Researcher: The target is the ribosomal protein L7/L12 C-terminal domain-containing protein from Parvularcula marina: MESGATSLWLLFGVFILGYVMGRFARATDEDRALAQPAQDPGLLVSKLTAEARADIDNLLAEKKVIPAIRRLREDTGAGLRDAKLAVDEIRRSRPEL

The starting minibinder is: NEKKIIKLKKVYYYLGYYLKENDVKDDNLEAFKELVEEVIEEAEEKPPEALQEKLEILQELLEEELKEEEGEPVVEIIEIMIKLIKDIIKED

The two are predicted to dock like this:
Amino acid sequence: MESGATSLWLLFGVFILGYVMGRFARATDEDRALAQPAQDPGLLVSKLTAEARADIDNLLAEKKVIPAIRRLREDTGAGLRDAKLAVDEIRRSRPEL
Amino acid sequence: NEKKIIKLKKVYYYLGYYLKENDVKDDNLEAFKELVEEVIEEAEEKPPEALQEKLEILQELLEEELKEEEGEPVVEIIEIMIKLIKDIIKED
């Protein structure tokens, strides 16, 4: 990463970015909680904020499945497959939808 | 692969053009268009998921939407998008 050589971002506090970005899963193994790719759908659902969960529930009640997937990705940072599976898990628990 | 990304960008622009020109008010298709953009951006940045897997998920989403919208005018654009994405998936 060469960008930021002239930025205030070079401070050691910026190393927290590696924690968020997760570019090298092995390099972040000691802080695996949020850096891990691909997650269990039930775990992703449990990580949703109450606001995000309510938004997703409302979207699904309106049959807006794809917007719900995007909302879950925005809240959790999940990959597309994991987010779809998590939304499918929510839909399965609410069969009237 | 750069060729797959270029073709996916064409899908993004074509869908966007179609939705605007036909004044389509479909939240699922708008969100799908935005998902395509997100997949493109992730593919250019070394995403945690393989592009091929993301393309397959996009295809699945369109196929599910096709069933929900059976008989609606938007079925035509959905079928076109499915065909285009399948072609991208097969390109190696």

Modeller: All structures and effects on binding here are a model's predictions, not measurements.

Researcher: Take the binder edits F32→M, E45→D and I57→V. F32 touches target I66, I57 lies against target L80, R81 and K84, and E45 has no steady contact. Is this design predicted to bind more strongly?

Modeller: No, it appears comparable, so the starting design remains the reference. The pose shifts, but M32 and V57 keep the same partners and D45 still has none. These conservative swaps probably preserve the fit.

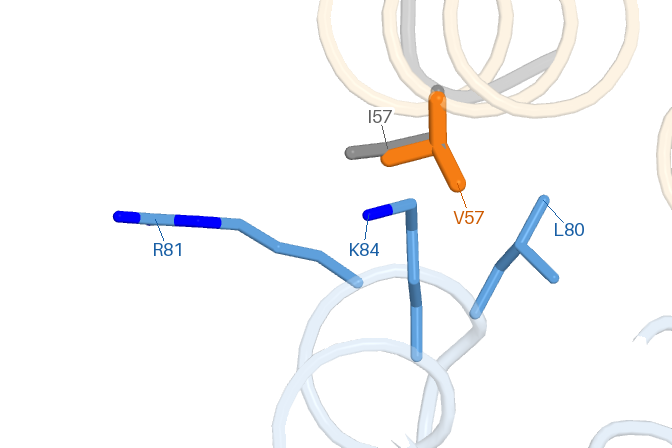
I57→V beside target L80, R81 and K84, with the old side chain gray, the new one orange and target residues blue. These views use one predicted model apiece and draw its polar contacts as dashes; the description keeps to bonds found in a majority of the models.

Researcher: What about E45→F, K54→D and I57→T? Binder K54 only grazes target L80. Would the modelled complex be more or less stable?

Modeller: More stable, and this becomes the reference. In a shifted pose, D54 rests against target L80, T57 keeps the isoleucine's partners, and F45 has no steady contact. The salt bridge to target R81 passes from binder E53 to E60. Replacing lysine with aspartate plausibly suits this positively charged surface, though no edit can be credited alone.

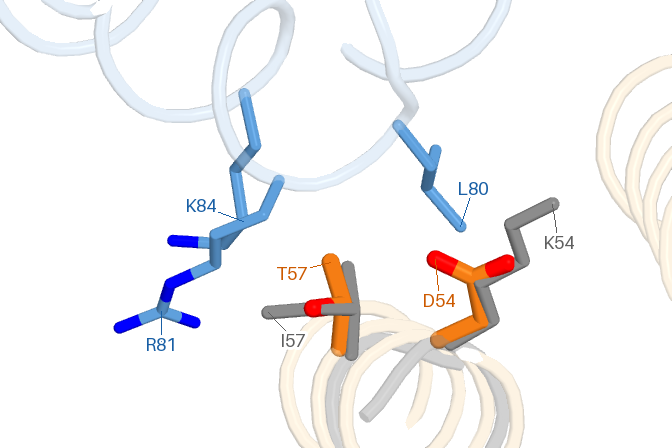
I57→T and K54→D with target L80, R81 and K84.

Researcher: How do A31→D, T57→Q and E64→W change predicted binding? Binder A31 sits against target I66 and P67, T57 meets target L80, R81 and K84, and E64 forms salt bridges with target K84 and R91, near the like-charged D88.

Modeller: They erode it. D31 gains a salt bridge to target R70 and Q57 a hydrogen bond to target K84, but binder residues 31 and 35 both lose target I66. W64 gives up its salt bridges and touches target V65. The new polar contacts apparently cannot repay those losses.

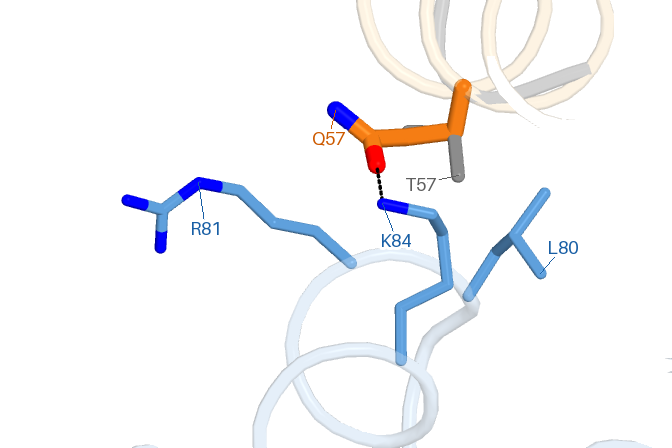
T57→Q with target L80, R81 and K84.

Researcher: Binder L35 contacts target I66, R70 and L80, while L61 contacts target I66, I69 and K84. What is the predicted effect of L35→H with L61→V?

Modeller: Decline. H35 hydrogen-bonds to the target's I66 backbone and R73, but the shorter V61 no longer reaches target I69. The pose moves, and binder E38 loses its salt bridge to target R70. The two leucines probably fill this hydrophobic patch better.

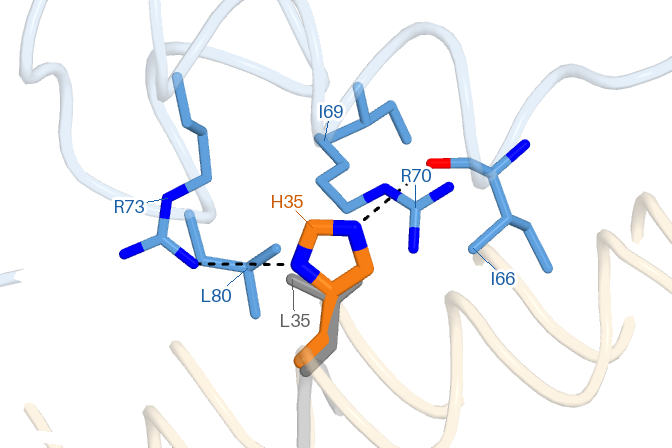
L35→H among target I66, I69, R70, R73 and L80.

Researcher: Should E34→D, L35→R and E53→Q go into affinity maturation? Binder E34 leans on target R70, L35 on target I66, R70 and L80, and E53 on target R81.

Modeller: No, they are predicted to undermine binding severely. D34 forms a salt bridge with target R70, and Q53 stays on target R81. However, R35 loses target I66 and L80 and brings a positive charge beside target R70 and R73. Repulsion combined with lost hydrophobic contact is a likely explanation.

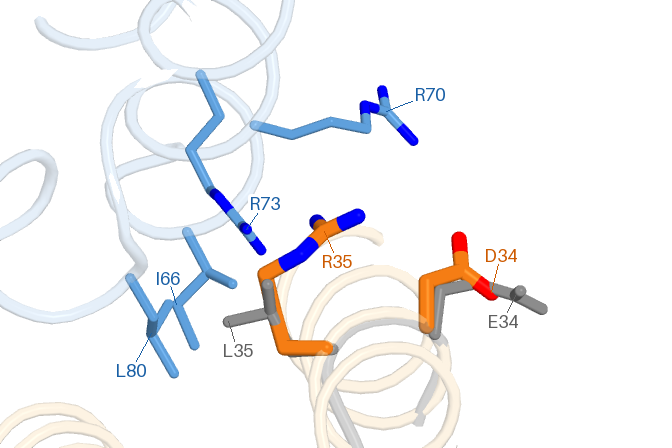
L35→R and E34→D with target I66, R70, R73 and L80.

Researcher: Is a design with E53→T and I88→A predicted to bind more strongly? Binder E53 touches target R81, and I88 has no lasting contact.

Modeller: No, it appears comparable, and the reference stays. The pose shifts, with T53 still against target R81 and A88 without a partner. A negative charge at binder position 53 seems dispensable here.

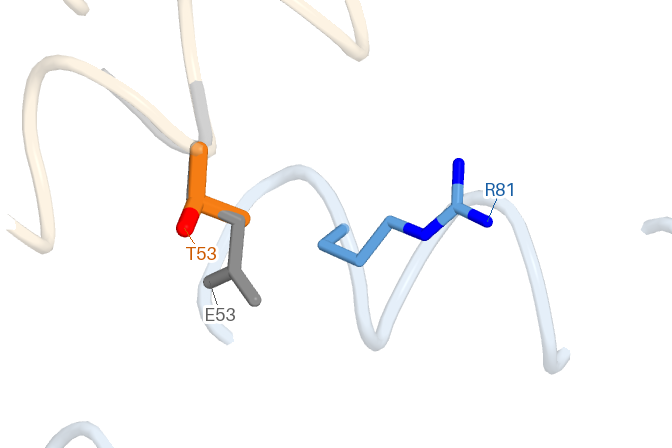
E53→T beside target R81.

Researcher: With T57→Q and L58→R, would the modelled complex be more or less stable? Binder T57 contacts target L80, R81 and K84, and L58 also rests on target L80.

Modeller: Much less stable. No reliable binding arrangement emerges, so new contacts cannot be described. Arginine may be a poor neighbour for the target's hydrophobic L80, but glutamine at 57 also appears in an earlier weaker design and may share responsibility.

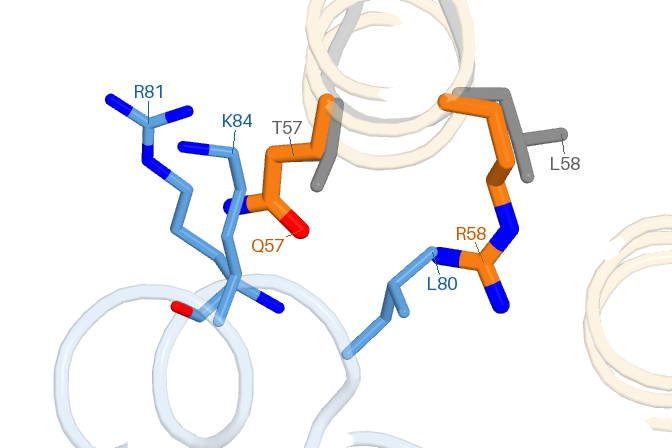
T57→Q and L58→R laid onto the reference pose, with target L80, R81 and K84.

Researcher: How do L15→I, D54→E and I78→V affect predicted binding? Of these binder residues, only D54 has a steady partner, target L80.

Modeller: They weaken it. E54 still touches target L80, and the other two remain without partners. The contacts do not explain this result.

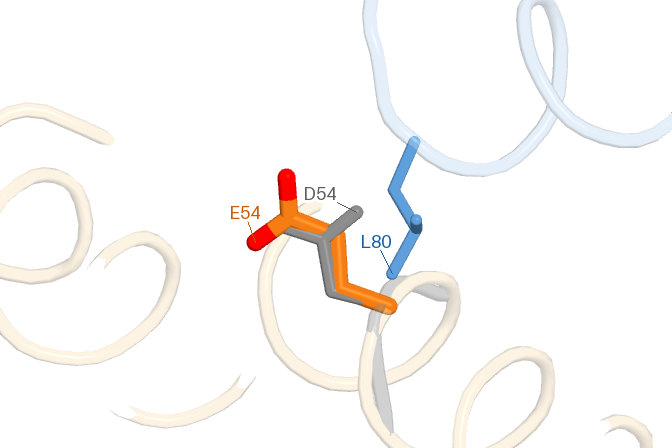
D54→E beside target L80.

Researcher: Consider E34→K, T57→S and L61→E. Binder E34 touches target R70, T57 target L80, R81 and K84, and L61 target I66, I69 and K84. What is the predicted consequence?

Modeller: Decline. K34 puts a like charge beside target R70, and S57 retains only target L80. E61 gains a salt bridge to target K84, but sits near the target's acidic D88 and against its I66 and I69. Placing a charge against those isoleucines is probably costly, though all three edits could contribute.

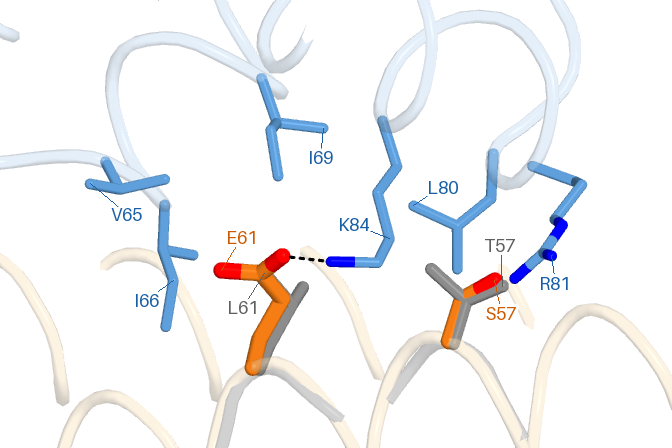
L61→E and T57→S with target V65, I66, I69, L80, R81 and K84.

Researcher: Should E34→A, L61→G and E68→Q go forward? Binder E34 meets target R70, L61 covers target I66, I69 and K84, and E68 just brushes target K63.

Modeller: No, they are expected to weaken binding. A34 keeps target R70, and Q68 skims target K63 and V65. G61 loses target I69 and hardly reaches I66 or K84. Glycine likely leaves a gap, and it also tends to destabilize helices.

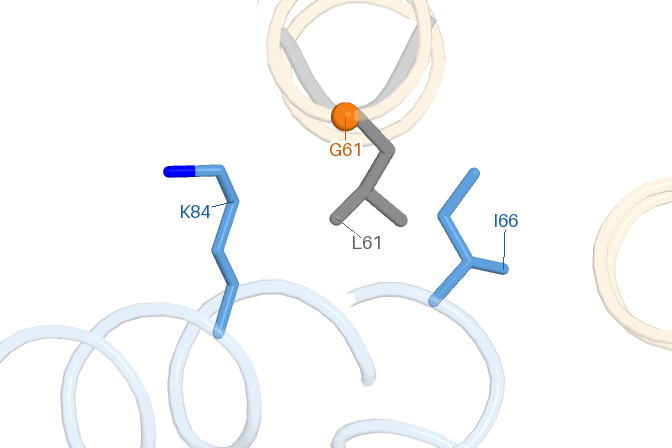
L61→G with target I66 and K84.

Researcher: Is a design with N1→S and Y14→E predicted to bind more strongly? Neither binder residue has a steady target contact, with N1 at the chain's start and Y14 in the first helix.

Modeller: Yes, it appears to bind more strongly, and it becomes the reference. The pose shifts, yet neither new residue gains a steady partner, so direct contacts offer no explanation. An effect on the binder's fold or overall charge is conceivable.

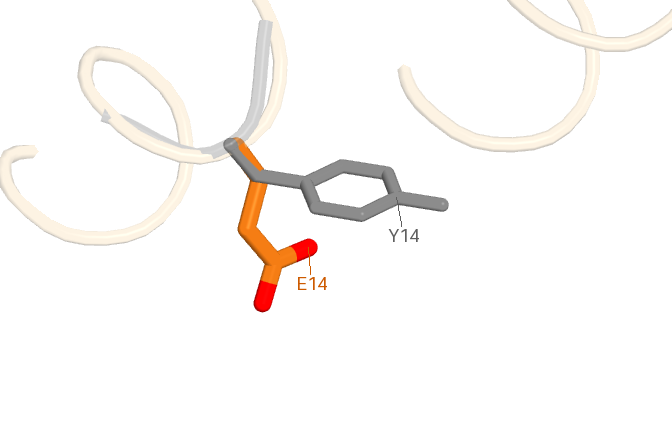
Y14→E, with no target residue close enough to be drawn.

Researcher: Would E34→Y and T57→D make the modelled complex more or less stable? Binder E34 lies against target R70, and T57 now touches target L80 and K84.

Modeller: Far less stable. Y34 stays on target R70, and D57 keeps both partners while adding a salt bridge to target R81. The contacts alone look favorable, so the cause is uncertain. Holding a carboxylate against target L80 may be costly, as may losing the acid beside target R70.

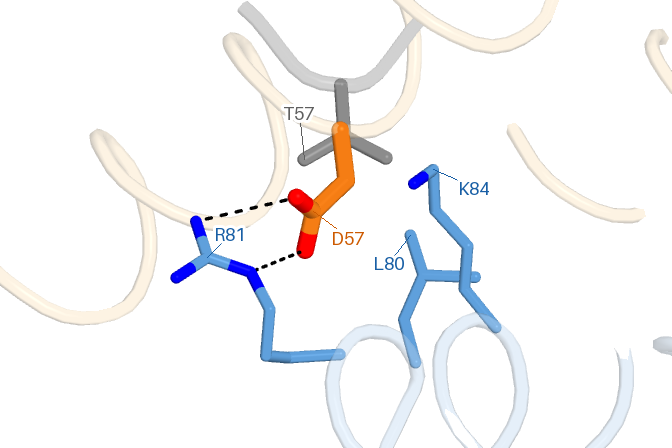
T57→D with target L80, R81 and K84.

Researcher: What do A31→F and F45→Y do to predicted binding? Binder A31 nestles against target I66 and P67, while F45 has no steady partner.

Modeller: They erode it sharply. F31 touches target P67 and R70 but loses I66, and Y45 remains unpartnered. As the pose shifts, binder N28 loses its hydrogen bond to the target's K63 backbone, and both it and binder D27 pack less closely with target K64. The ring probably needs more room than this site offers.

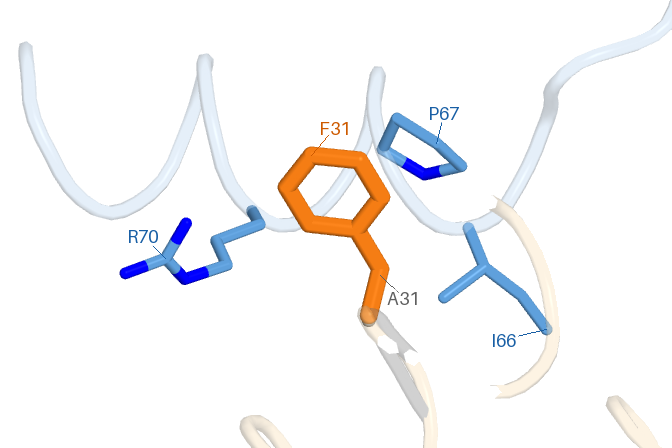
A31→F with target I66, P67 and R70.

Researcher: Binder N28 hydrogen-bonds to the backbone of target K63, V65 and I66 and touches target K64. Binder A31 meets target I66 and P67, and F32 target I66. What is predicted for N28→Y, A31→W and F32→I?

Modeller: Decline, and a steep one. Y28 has no steady contact, W31 keeps only target P67, and I32 stays on target I66. Binder D27 also loses its salt bridge to target K64. The bulky rings likely dislodge this end of the helix, and tyrosine cannot reproduce the amide's backbone bonds.

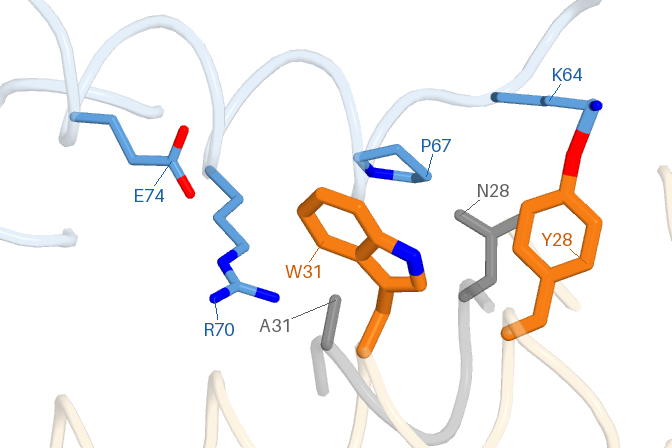
N28→Y and A31→W with target K64, P67, R70 and E74.

Researcher: Should K10→Y, E41→A and I88→A go into affinity maturation? None of these binder residues touches the target consistently.

Modeller: They are optional, since predicted binding seems unaffected, and the reference stays. The replacements make no steady contacts either, which fits positions outside the interface.

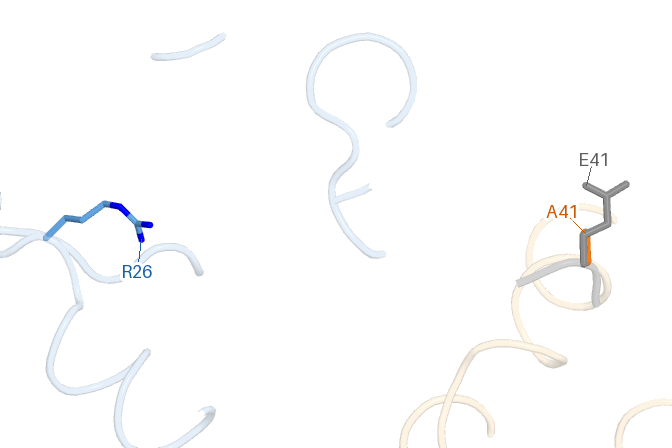
E41→A with target R26.

Researcher: Is a design with N28→F, L58→I and L61→Y predicted to bind more strongly? Binder N28 bonds to the backbone of target K63, V65 and I66, L58 touches target L80, and L61 target I66, I69 and K84.

Modeller: No, it appears to bind far more weakly, and the model cannot place it convincingly. Phenylalanine has no side-chain group for those hydrogen bonds, and tyrosine may crowd the leucine's site, but both explanations are inferences.

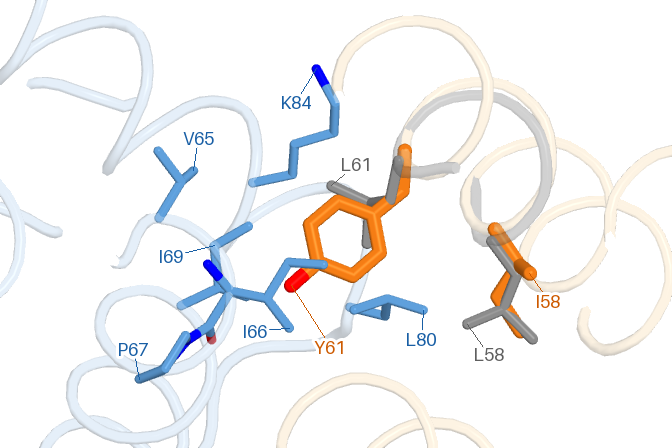
L61→Y and L58→I laid onto the reference pose, with target V65, I66, P67, I69, L80 and K84.

Researcher: Would N28→W, E44→D and D54→L make the modelled complex more or less stable? Binder N28 makes those backbone bonds, D54 touches target L80, and E44 has no steady partner.

Modeller: Much less stable, with no trustworthy pose to inspect. Losing the small amide at 28 is again a plausible cause, although the other edits cannot be excluded.

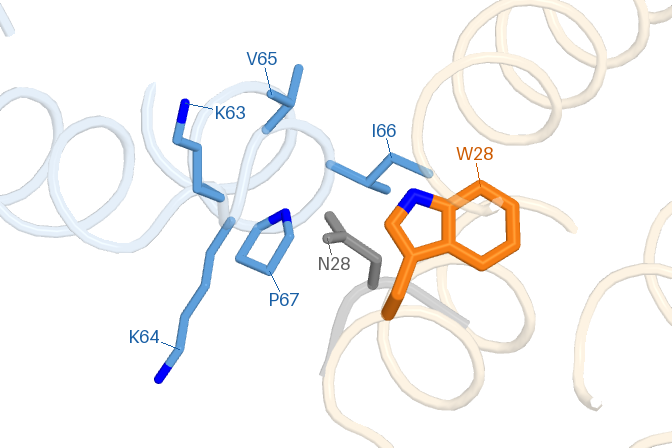
N28→W laid onto the reference pose, with target K63, K64, V65, I66 and P67.

Researcher: How do N28→V, F32→T and L35→W change predicted binding? Binder N28 bonds to the target backbone, F32 touches target I66, and L35 target I66, R70 and L80.

Modeller: They erode it severely, leaving the placement uncertain. Valine is compact but cannot replace the amide's hydrogen bonds. Threonine offers target I66 less hydrophobic surface, and tryptophan may overfill the leucine's site.

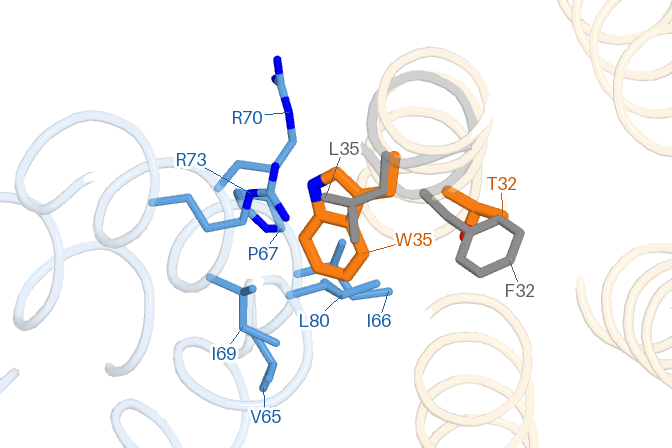
L35→W and F32→T laid onto the reference pose, with target V65, I66, P67, I69, R70, R73 and L80.

Researcher: Which design is best overall?

Modeller: The one carrying N1→S, Y14→E, E45→F, K54→D and I57→T. It has a confidently modelled interface and is predicted to bind far better than the start: SEKKIIKLKKVYYELGYYLKENDVKDDNLEAFKELVEEVIEEAEFKPPEALQEDLETLQELLEEELKEEEGEPVVEIIEIMIKLIKDIIKED

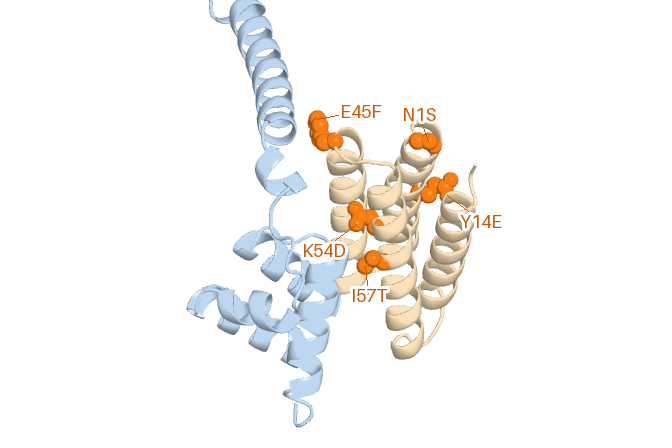
The final complex, with the target pale blue, the binder pale orange and side chains that differ from the start as orange spheres.

Researcher: What does this target want from a binder?

Modeller: The predictions favor a snug hydrophobic centre with acidic edges, carried by the binder's second and third helices. Because the edits come in groups, each positional preference is an inference.

Binder L35, L58 and L61, together with F32, cover target I66, I69 and L80, and methionine seems acceptable at 32. Binder N28 supplies a small amide for the backbone of target K63, V65 and I66, and every design replacing it fares far worse. Position 31 appears to need something as small as alanine. Position 57 suits a branched residue such as threonine, valine or isoleucine, and the best design pairs threonine there with D54.

Around the edge, binder D27 pairs with target K64, E38 with target R70 and R73, E42 with target R73, E53 with target R81, and E64 with target K84, though the charge at 53 seems optional.

The predictions argue against aromatic rings at 28 and 31, positive charges facing target R70 and R73, and shrinking, enlarging or charging the central leucines. They also discourage trading hydrophobic fit for an extra salt bridge.